Client: The target is the flagellar secretion chaperone FliS from Nitrospirota.

Target sequence: MDITQYKKTVLVTTDRVQIVYMLYEGALNHLKIARKKIENGDMISKGQHFSKATLIISELSNVLDMEKGGEISRNLRSLYEYVLQRLLYANLNNDIKAIEDSERVIETLKSGWKEMMEGIKQKQPDNRVRVGA

Starting binder: MSFLKKLKANPSLALFVAFLIVLGYDKDEIKEILKEMGEDIDFTEEELEEFKKEFGKELEARFNQ

Folding the sequences together gives this model.
Amino acid sequence: MDITQYKKTVLVTTDRVQIVYMLYEGALNHLKIARKKIENGDMISKGQHFSKATLIISELSNVLDMEKGGEISRNLRSLYEYVLQRLLYANLNNDIKAIEDSERVIETLKSGWKEMMEGIKQKQPDNRVRVGA
Amino acid sequence: MSFLKKLKANPSLALFVAFLIVLGYDKDEIKEILKEMGEDIDFTEEELEEFKKEFGKELEARFNQ
Repeated sequence: MDITQYKKTVLVTTDRVQIVYMLYEGALNHLKIARKKIENGDMISKGQHFSKATLIISELSNVLDMEKGGEISRNLRSLYEYVLQRLLYANLNNDIKAIEDSERVIETLKSGWKEMMEGIKQKQPDNRVRVGA
Repeated sequence: MSFLKKLKANPSLALFVAFLIVLGYDKDEIKEILKEMGEDIDFTEEELEEFKKEFGKELEARFNQ
């Protein structure tokens, strides 16, 4: 594997960190909309937004490497499973508290990801993204 | 400074290593990625396993409140 291949791998990995952050934001946006749809009595749209938030969290859980990730992966999966159960309950019962429970976990994870993204940028100033050149 | 001490001193780096671990990167892949970021850190498989346990406990504690 040549040096250019490794540097492309690093860029793909940092892009994945940013994608995960955007997925957390997307899930939160869907939940904000679902809350408004409950308030407005639009149950079809509410269900659609809950479904999209659920798909996002389920995908985040599915990409975890449970073998190599060990206790970290197990704890993250437990957090994602908690969120999925609260989203199901919230959707079935139009329960705002369950939405808030889900949002609290997702916000905490998103905040940690934002912190990581900012730390990575400080480590790669200027032309460090100029890989392989 | 040892791998674990370096990560305790740098929470952003610790979180990034945890991210790589949960995505299935192995020890050698993590070392190479960190080296490209300017972090020339050597560590053993045993140190990586200890990090997994310590970070996992911190993650659990953060959400058990």

Consultant: All structures and outcomes here are computed, not measured.

Client: The first mutant has F19M and G24N. Binder F19 packs against target R16, V17, V20, W113 and M116, and binder G24's backbone hydrogen-bonds to target K68. Briefly: these mutations and binding?

Consultant: They impair predicted binding, so the starting design stays the parent. No reliable pose emerges to explain why, though methionine may fill the ring's space poorly.

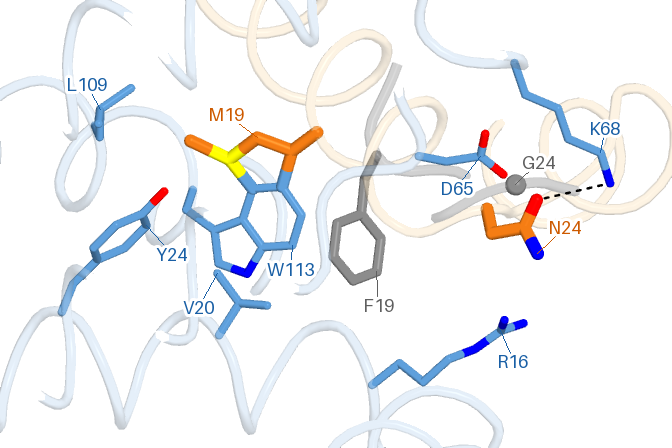
F19M and G24N, with old side chains gray, new ones orange and target residues blue, including R16, V20, K68 and W113. In every panel, a dashed line is a polar contact in that particular model; only those that persist from model to model count as bonds in the text.

Client: Binder I21 touches target G69, while binder Y25 grazes target T13, R16 and K68. Would I regret ordering I21L with Y25S?

Consultant: No, predicted binding improves greatly, and this becomes the parent. L21 rests against target K68 and forms a backbone hydrogen bond with G69. Binder K52 gains target I72, though binder G24 loses its hydrogen bond. Leucine branches farther from the backbone than isoleucine, which may let the main chains meet.

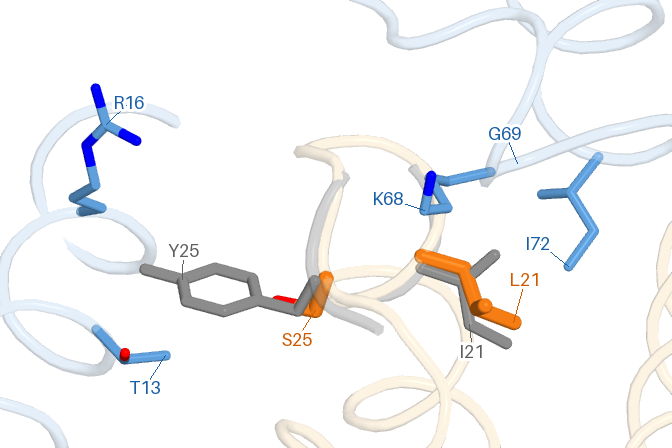
I21L and Y25S beside target T13, R16, K68 and G69.

Client: Binder L21 holds those contacts, and binder F63 sits among target L79, V105, T108 and L109. Is the binder worse than the parent after L21I and F63L?

Consultant: Yes, it is predicted to bind far worse. Without a trustworthy pose, I can't divide the blame.

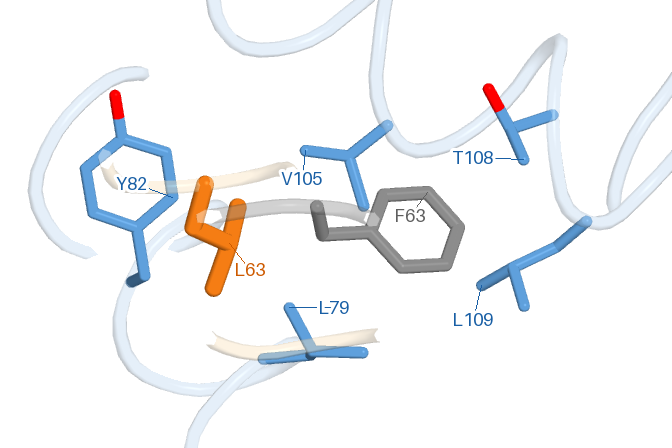
F63L among target L79, V105, T108 and L109.

Client: Binder loop residue E39 forms a salt bridge with target K123, and binder K57 skims target N75. Do E39P and K57Y strengthen or weaken the complex?

Consultant: They weaken the modelled complex severely. P39 makes no lasting contact, and Y57 still only skims N75. Losing the charge pair may matter, as may proline's constraint on the loop.

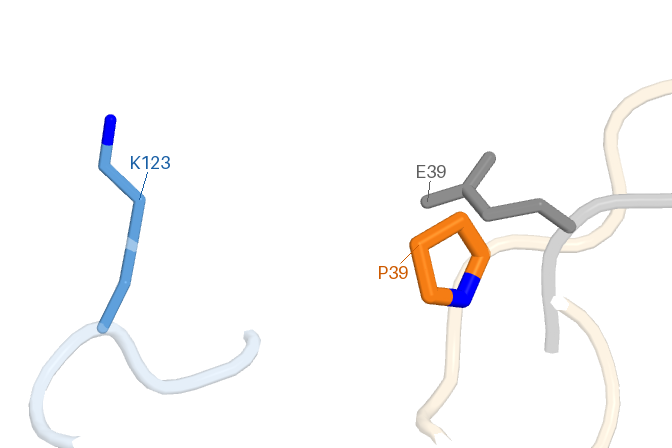
E39P near target K123.

Client: Binder G24 now just brushes target D65 and K68, and binder E36, in helix 3, lies against target Y6 and V10. Briefly: G24R with E36W?

Consultant: Predicted binding is badly impaired, with no dependable pose. Both side chains grow, so crowding is possible, but that is a guess.

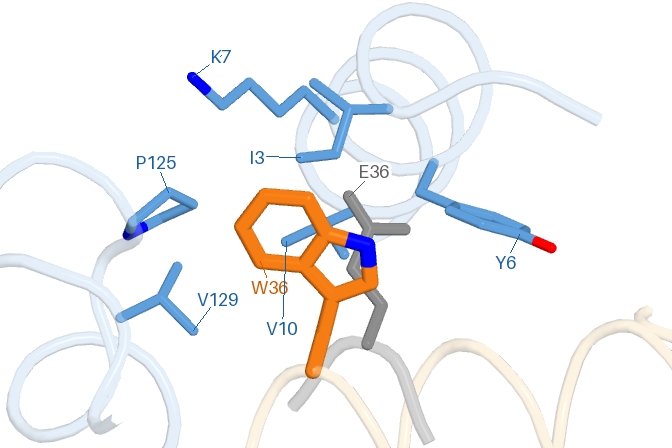
E36W near target Y6, K7 and V10.

Client: Binder E32 touches target Y6. In helix 4, binder L59 contacts target N75, L76 and L79, and binder E60 lies near the like-charged target E71. Would I regret E32R, L59R and E60K?

Consultant: Probably; predicted binding gets much worse. R32 keeps its contact, but neither R59 nor K60 holds the target, and binder L15 and M37 lose target G112 and I120, respectively. A charge at 59 likely suits the target's leucines poorly.

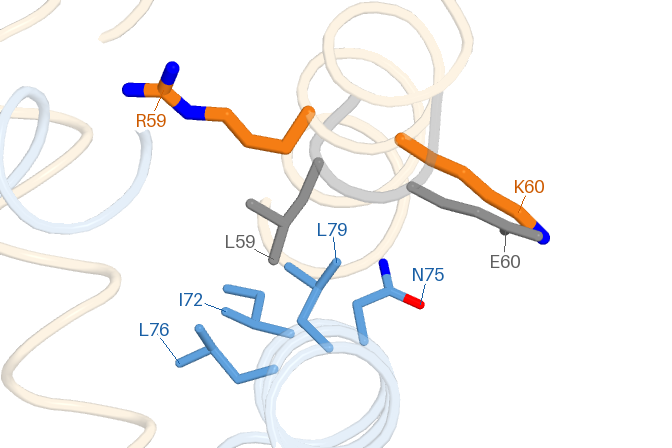
L59R and E60K beside target I72, N75, L76 and L79.

Client: Binder F16 contacts target T13, M116 and I120; binder F19 contacts target T13, R16, V17, W113 and M116; binder F63 occupies the patch around target V105. Is the mutant with F16R, F19L and F63K a worse binder?

Consultant: Yes, far worse in the prediction, and the pose shifts. Binder R16 keeps only target M116, and L19 only W113 and M116. K63 retains target L79 and hydrogen-bonds to S78. Removing the rings together probably leaves too much hydrophobic surface uncovered.

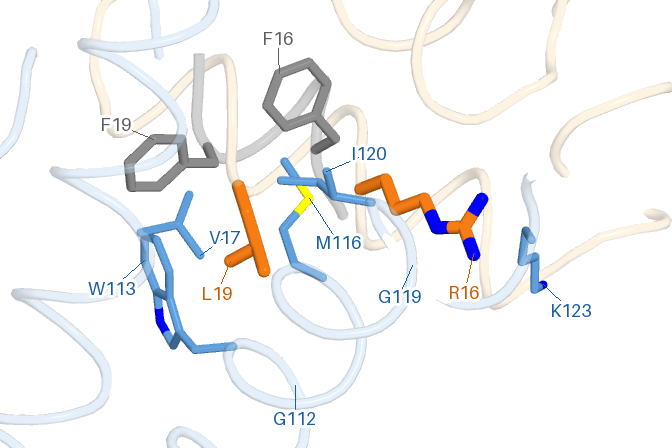
F19L and F16R near target V17, W113, M116 and I120.

Client: Binder L15 lies against target G112 and M116, with F19 and F63 placed as before. Do L15F, F19M and F63L strengthen or weaken the complex?

Consultant: They are predicted to weaken it greatly. On the target, F15 retains only G112, M19 only W113 and M116, and L63 only L79 and T108. All three remain hydrophobic, which suggests that shape matters too.

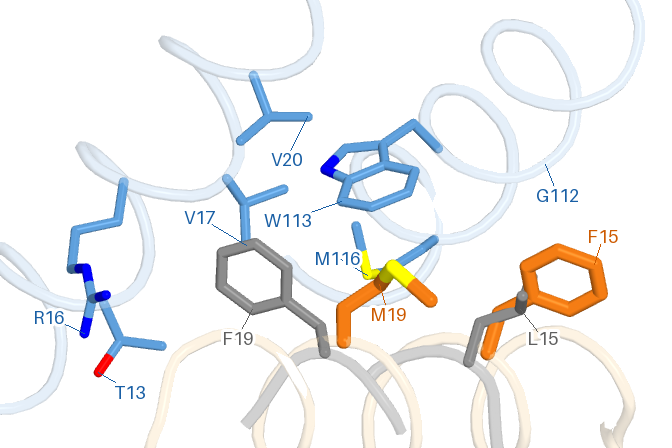
F19M and L15F near target V17, G112, W113 and M116.

Client: Binder loop residue N10 hardly reaches target K123, and binder E60 remains near target E71. Briefly: N10D with E60M?

Consultant: They improve predicted binding, and both carry forward. D10 forms a salt bridge with K123, which binder L13 now touches too. M60 packs against target N75 and L79, while binder L59 loses N75. The new charge pair, added packing and relief of repulsion could each contribute.

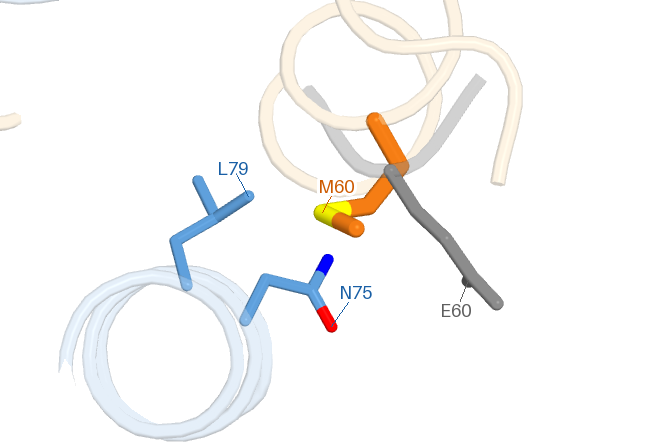
E60M beside target N75 and L79.

Client: Binder A18 touches target I72, and binder L21 engages target K68 and G69. Would I regret ordering A18V with L21E?

Consultant: Probably; computed binding falls sharply, and no convincing pose remains. Valine might crowd I72, or glutamate might poorly replace leucine's packing.

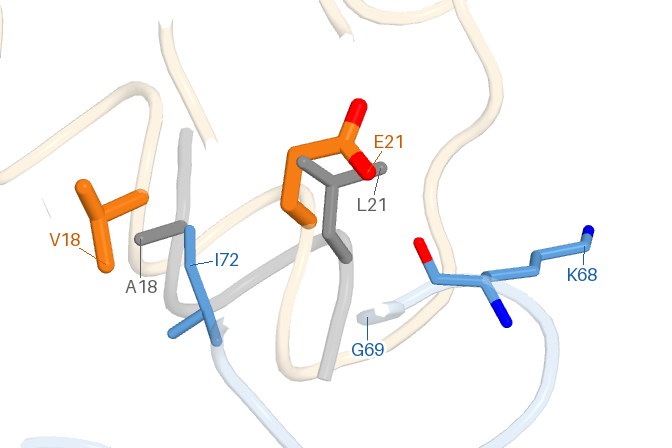
L21E and A18V near target K68, G69 and I72.

Client: Binder L23 grazes target R16, V63 and D65, binder S25 grazes target K68, and binder M60 covers target N75 and L79. Is the binder worse after L23Y, S25Y and M60E?

Consultant: No, it is predicted to bind about the same, so the parent stays. Y23 meets target V20 and V63, and Y25 hydrogen-bonds to target T13 and R16, but E60 scarcely reaches N75. Gains and losses may cancel.

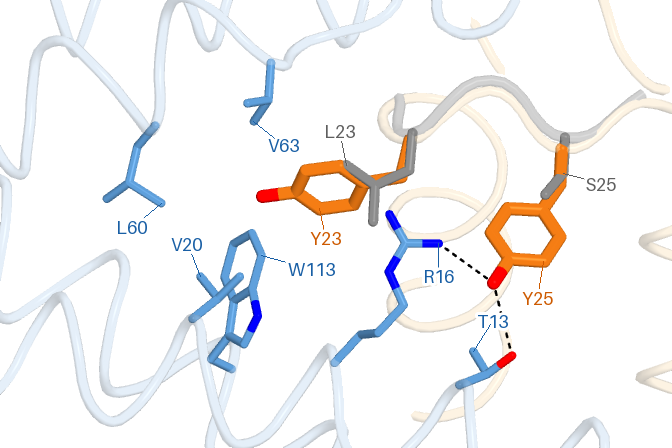
L23Y and S25Y near target T13, R16, V20 and V63.

Client: Binder S12 touches target G119 and hydrogen-bonds to the backbone of E115. Binder L15 contacts target G112 and M116, and binder L59 contacts target L76 and L79. Do S12A, L15G and L59I strengthen or weaken the complex?

Consultant: They strengthen the modelled complex, making this the parent. A12 keeps only G119, G15 hardly meets M116, and I59 keeps only L76. Contacts are lost, so they don't explain the gain.

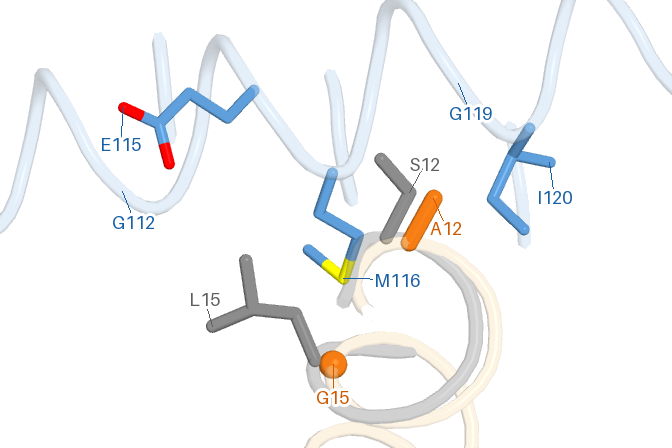
S12A and L15G beside target G112, E115, M116 and G119.

Client: Binder L7, in helix 1, has no stable target contact, and binder S25 brushes target K68. Briefly: L7M with S25Y?

Consultant: Essentially no predicted effect, and neither is kept. M7 stays unengaged, and Y25 only skims target T13, R16 and K68. Since restoring tyrosine seems harmless, I21L probably drove the earlier gain made alongside Y25S.

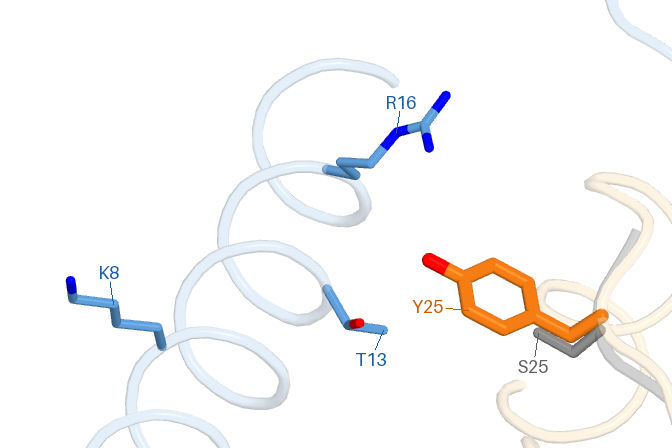
S25Y near target K8, T13 and R16.

Client: Binder A12 touches target G119, binder L21 holds target K68 and G69, and binder F63 spans target L79, V105, T108 and L109. Would I regret A12S, L21A and F63L?

Consultant: Probably; predicted binding gets worse. S12 regains its bond to target E115. A21 keeps the backbone bond but loses K68, L63 loses L109, and binder A18 and I59 come away from target I72 and L76. The smaller side chains at 21 and 63 likely loosen the fit.

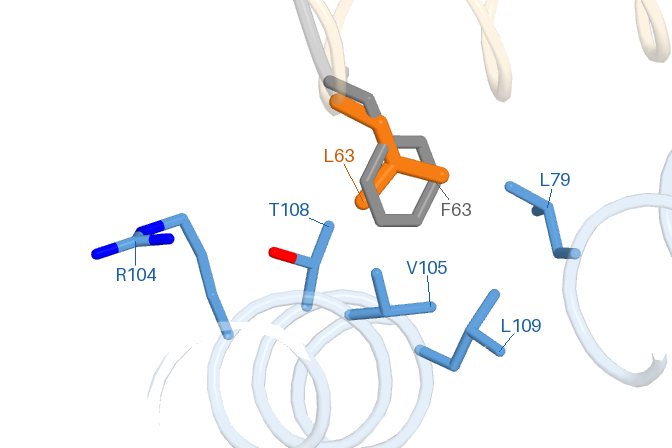
F63L beside target L79, R104, V105, T108 and L109.

Client: Binder G15 scarcely meets target M116, and L21 sits as before. Is the binder worse than the parent after G15L and L21I?

Consultant: Yes, it is expected to bind far worse. L15 regains target G112 and M116, but I21 merely touches target G69, without the backbone bond or K68 packing. Binder I59 and R62 also lose target L76 and T108. This fits a preference for leucine at 21, though G15L may share the blame.

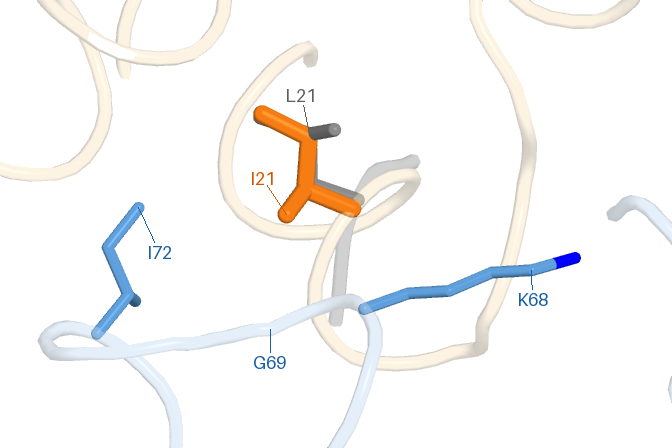
L21I beside target K68, G69 and I72.

Client: Binder G15, L20 and S25 lightly touch target M116, T13 and K68, respectively. Do G15Y, L20Q and S25D strengthen or weaken the complex?

Consultant: They weaken it greatly in the prediction. Y15 reaches target G112, W113 and M116, D25 forms salt bridges with target K8 and R16, and Q20 still grazes T13. However, binder A18 and I59 lose target I72 and L76, so the new contacts may come at the cost of seating against that helix.

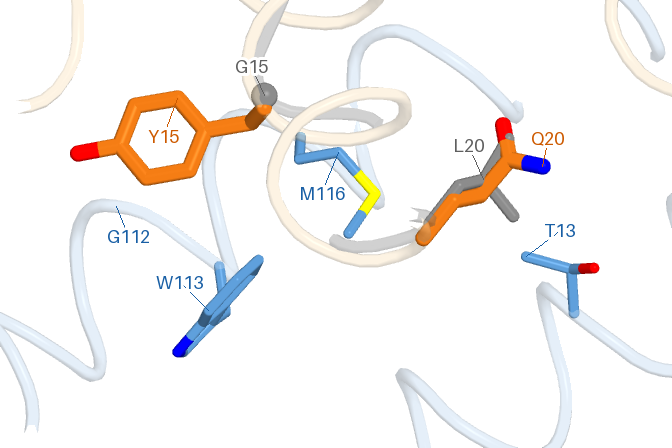
G15Y and L20Q near target T13, G112, W113 and M116.

Client: Binder D10 pairs with target K123, and binder L13 brushes target I120 and K123. Binder V22 nestles against target L64, I72 and S73, with a backbone bond to D65. Briefly: D10A, L13R and V22A?

Consultant: They impair predicted binding, so the parent stays. A10 loses the salt bridge and R13 puts a like charge near K123, although binder E39 now pairs with that lysine. A22 keeps the backbone bond but loses its packing. Both charge and fit may contribute.

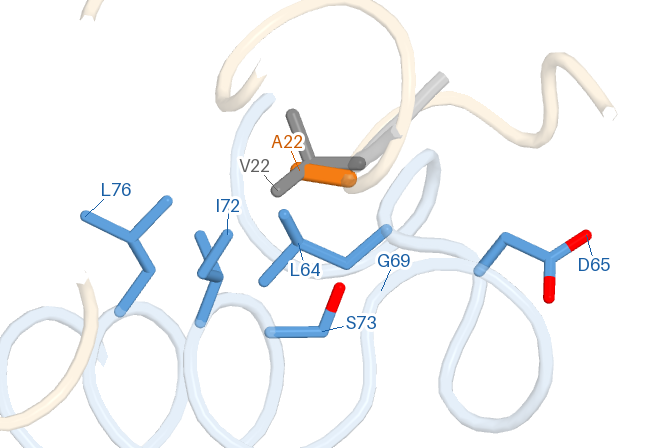
V22A among target L64, D65, I72 and S73.

Client: Which design comes out best overall?

Consultant: The one carrying N10D, S12A, L15G, I21L, Y25S, L59I and E60M. It is predicted to bind far better than the start, with a confidently modelled interface.

Final binder: MSFLKKLKADPALAGFVAFLLVLGSDKDEIKEILKEMGEDIDFTEEELEEFKKEFGKEIMARFNQ

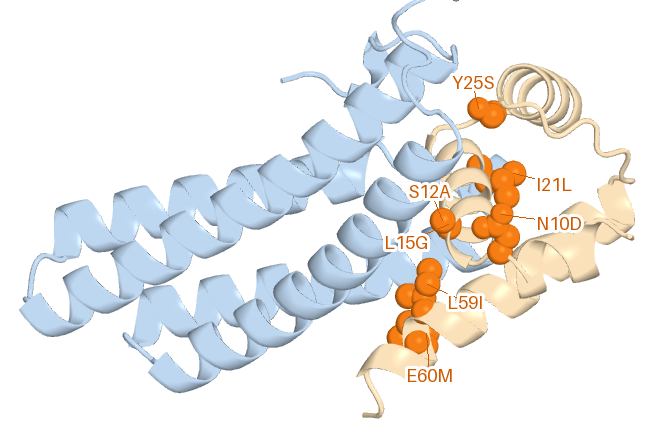
The final complex, with the target pale blue, the binder pale orange and side chains that differ from the start as orange spheres.

Client: What does this target want from a binder?

Consultant: The predictions favor a closely fitted hydrophobic face on binder helices 2 and 4, although every mutant combines mutations, so individual roles are inferred. Aromatic rings appear to carry it: binder F16 against target T13, V17 and I120, binder F19 against the patch around target V20 and W113, and binder F63 against target L79, V105, T108 and L109.

They also favor binder A18, L21 and V22 along target residues 64 to 73, where backbone hydrogen bonds accompany snug packing. An acid at binder 10 suits target K123, and nonpolar side chains at binder 59 and 60 suit target L76 and L79. Small residues do well at binder 12 and 15, while 25 accepts serine or tyrosine.

The predictions argue against replacing the phenylalanines, putting isoleucine or glutamate at binder 21, or adding a ring at 15, proline at 39 or arginine at 59. Extra contacts alone don't ensure better predicted binding, especially when packing elsewhere is lost.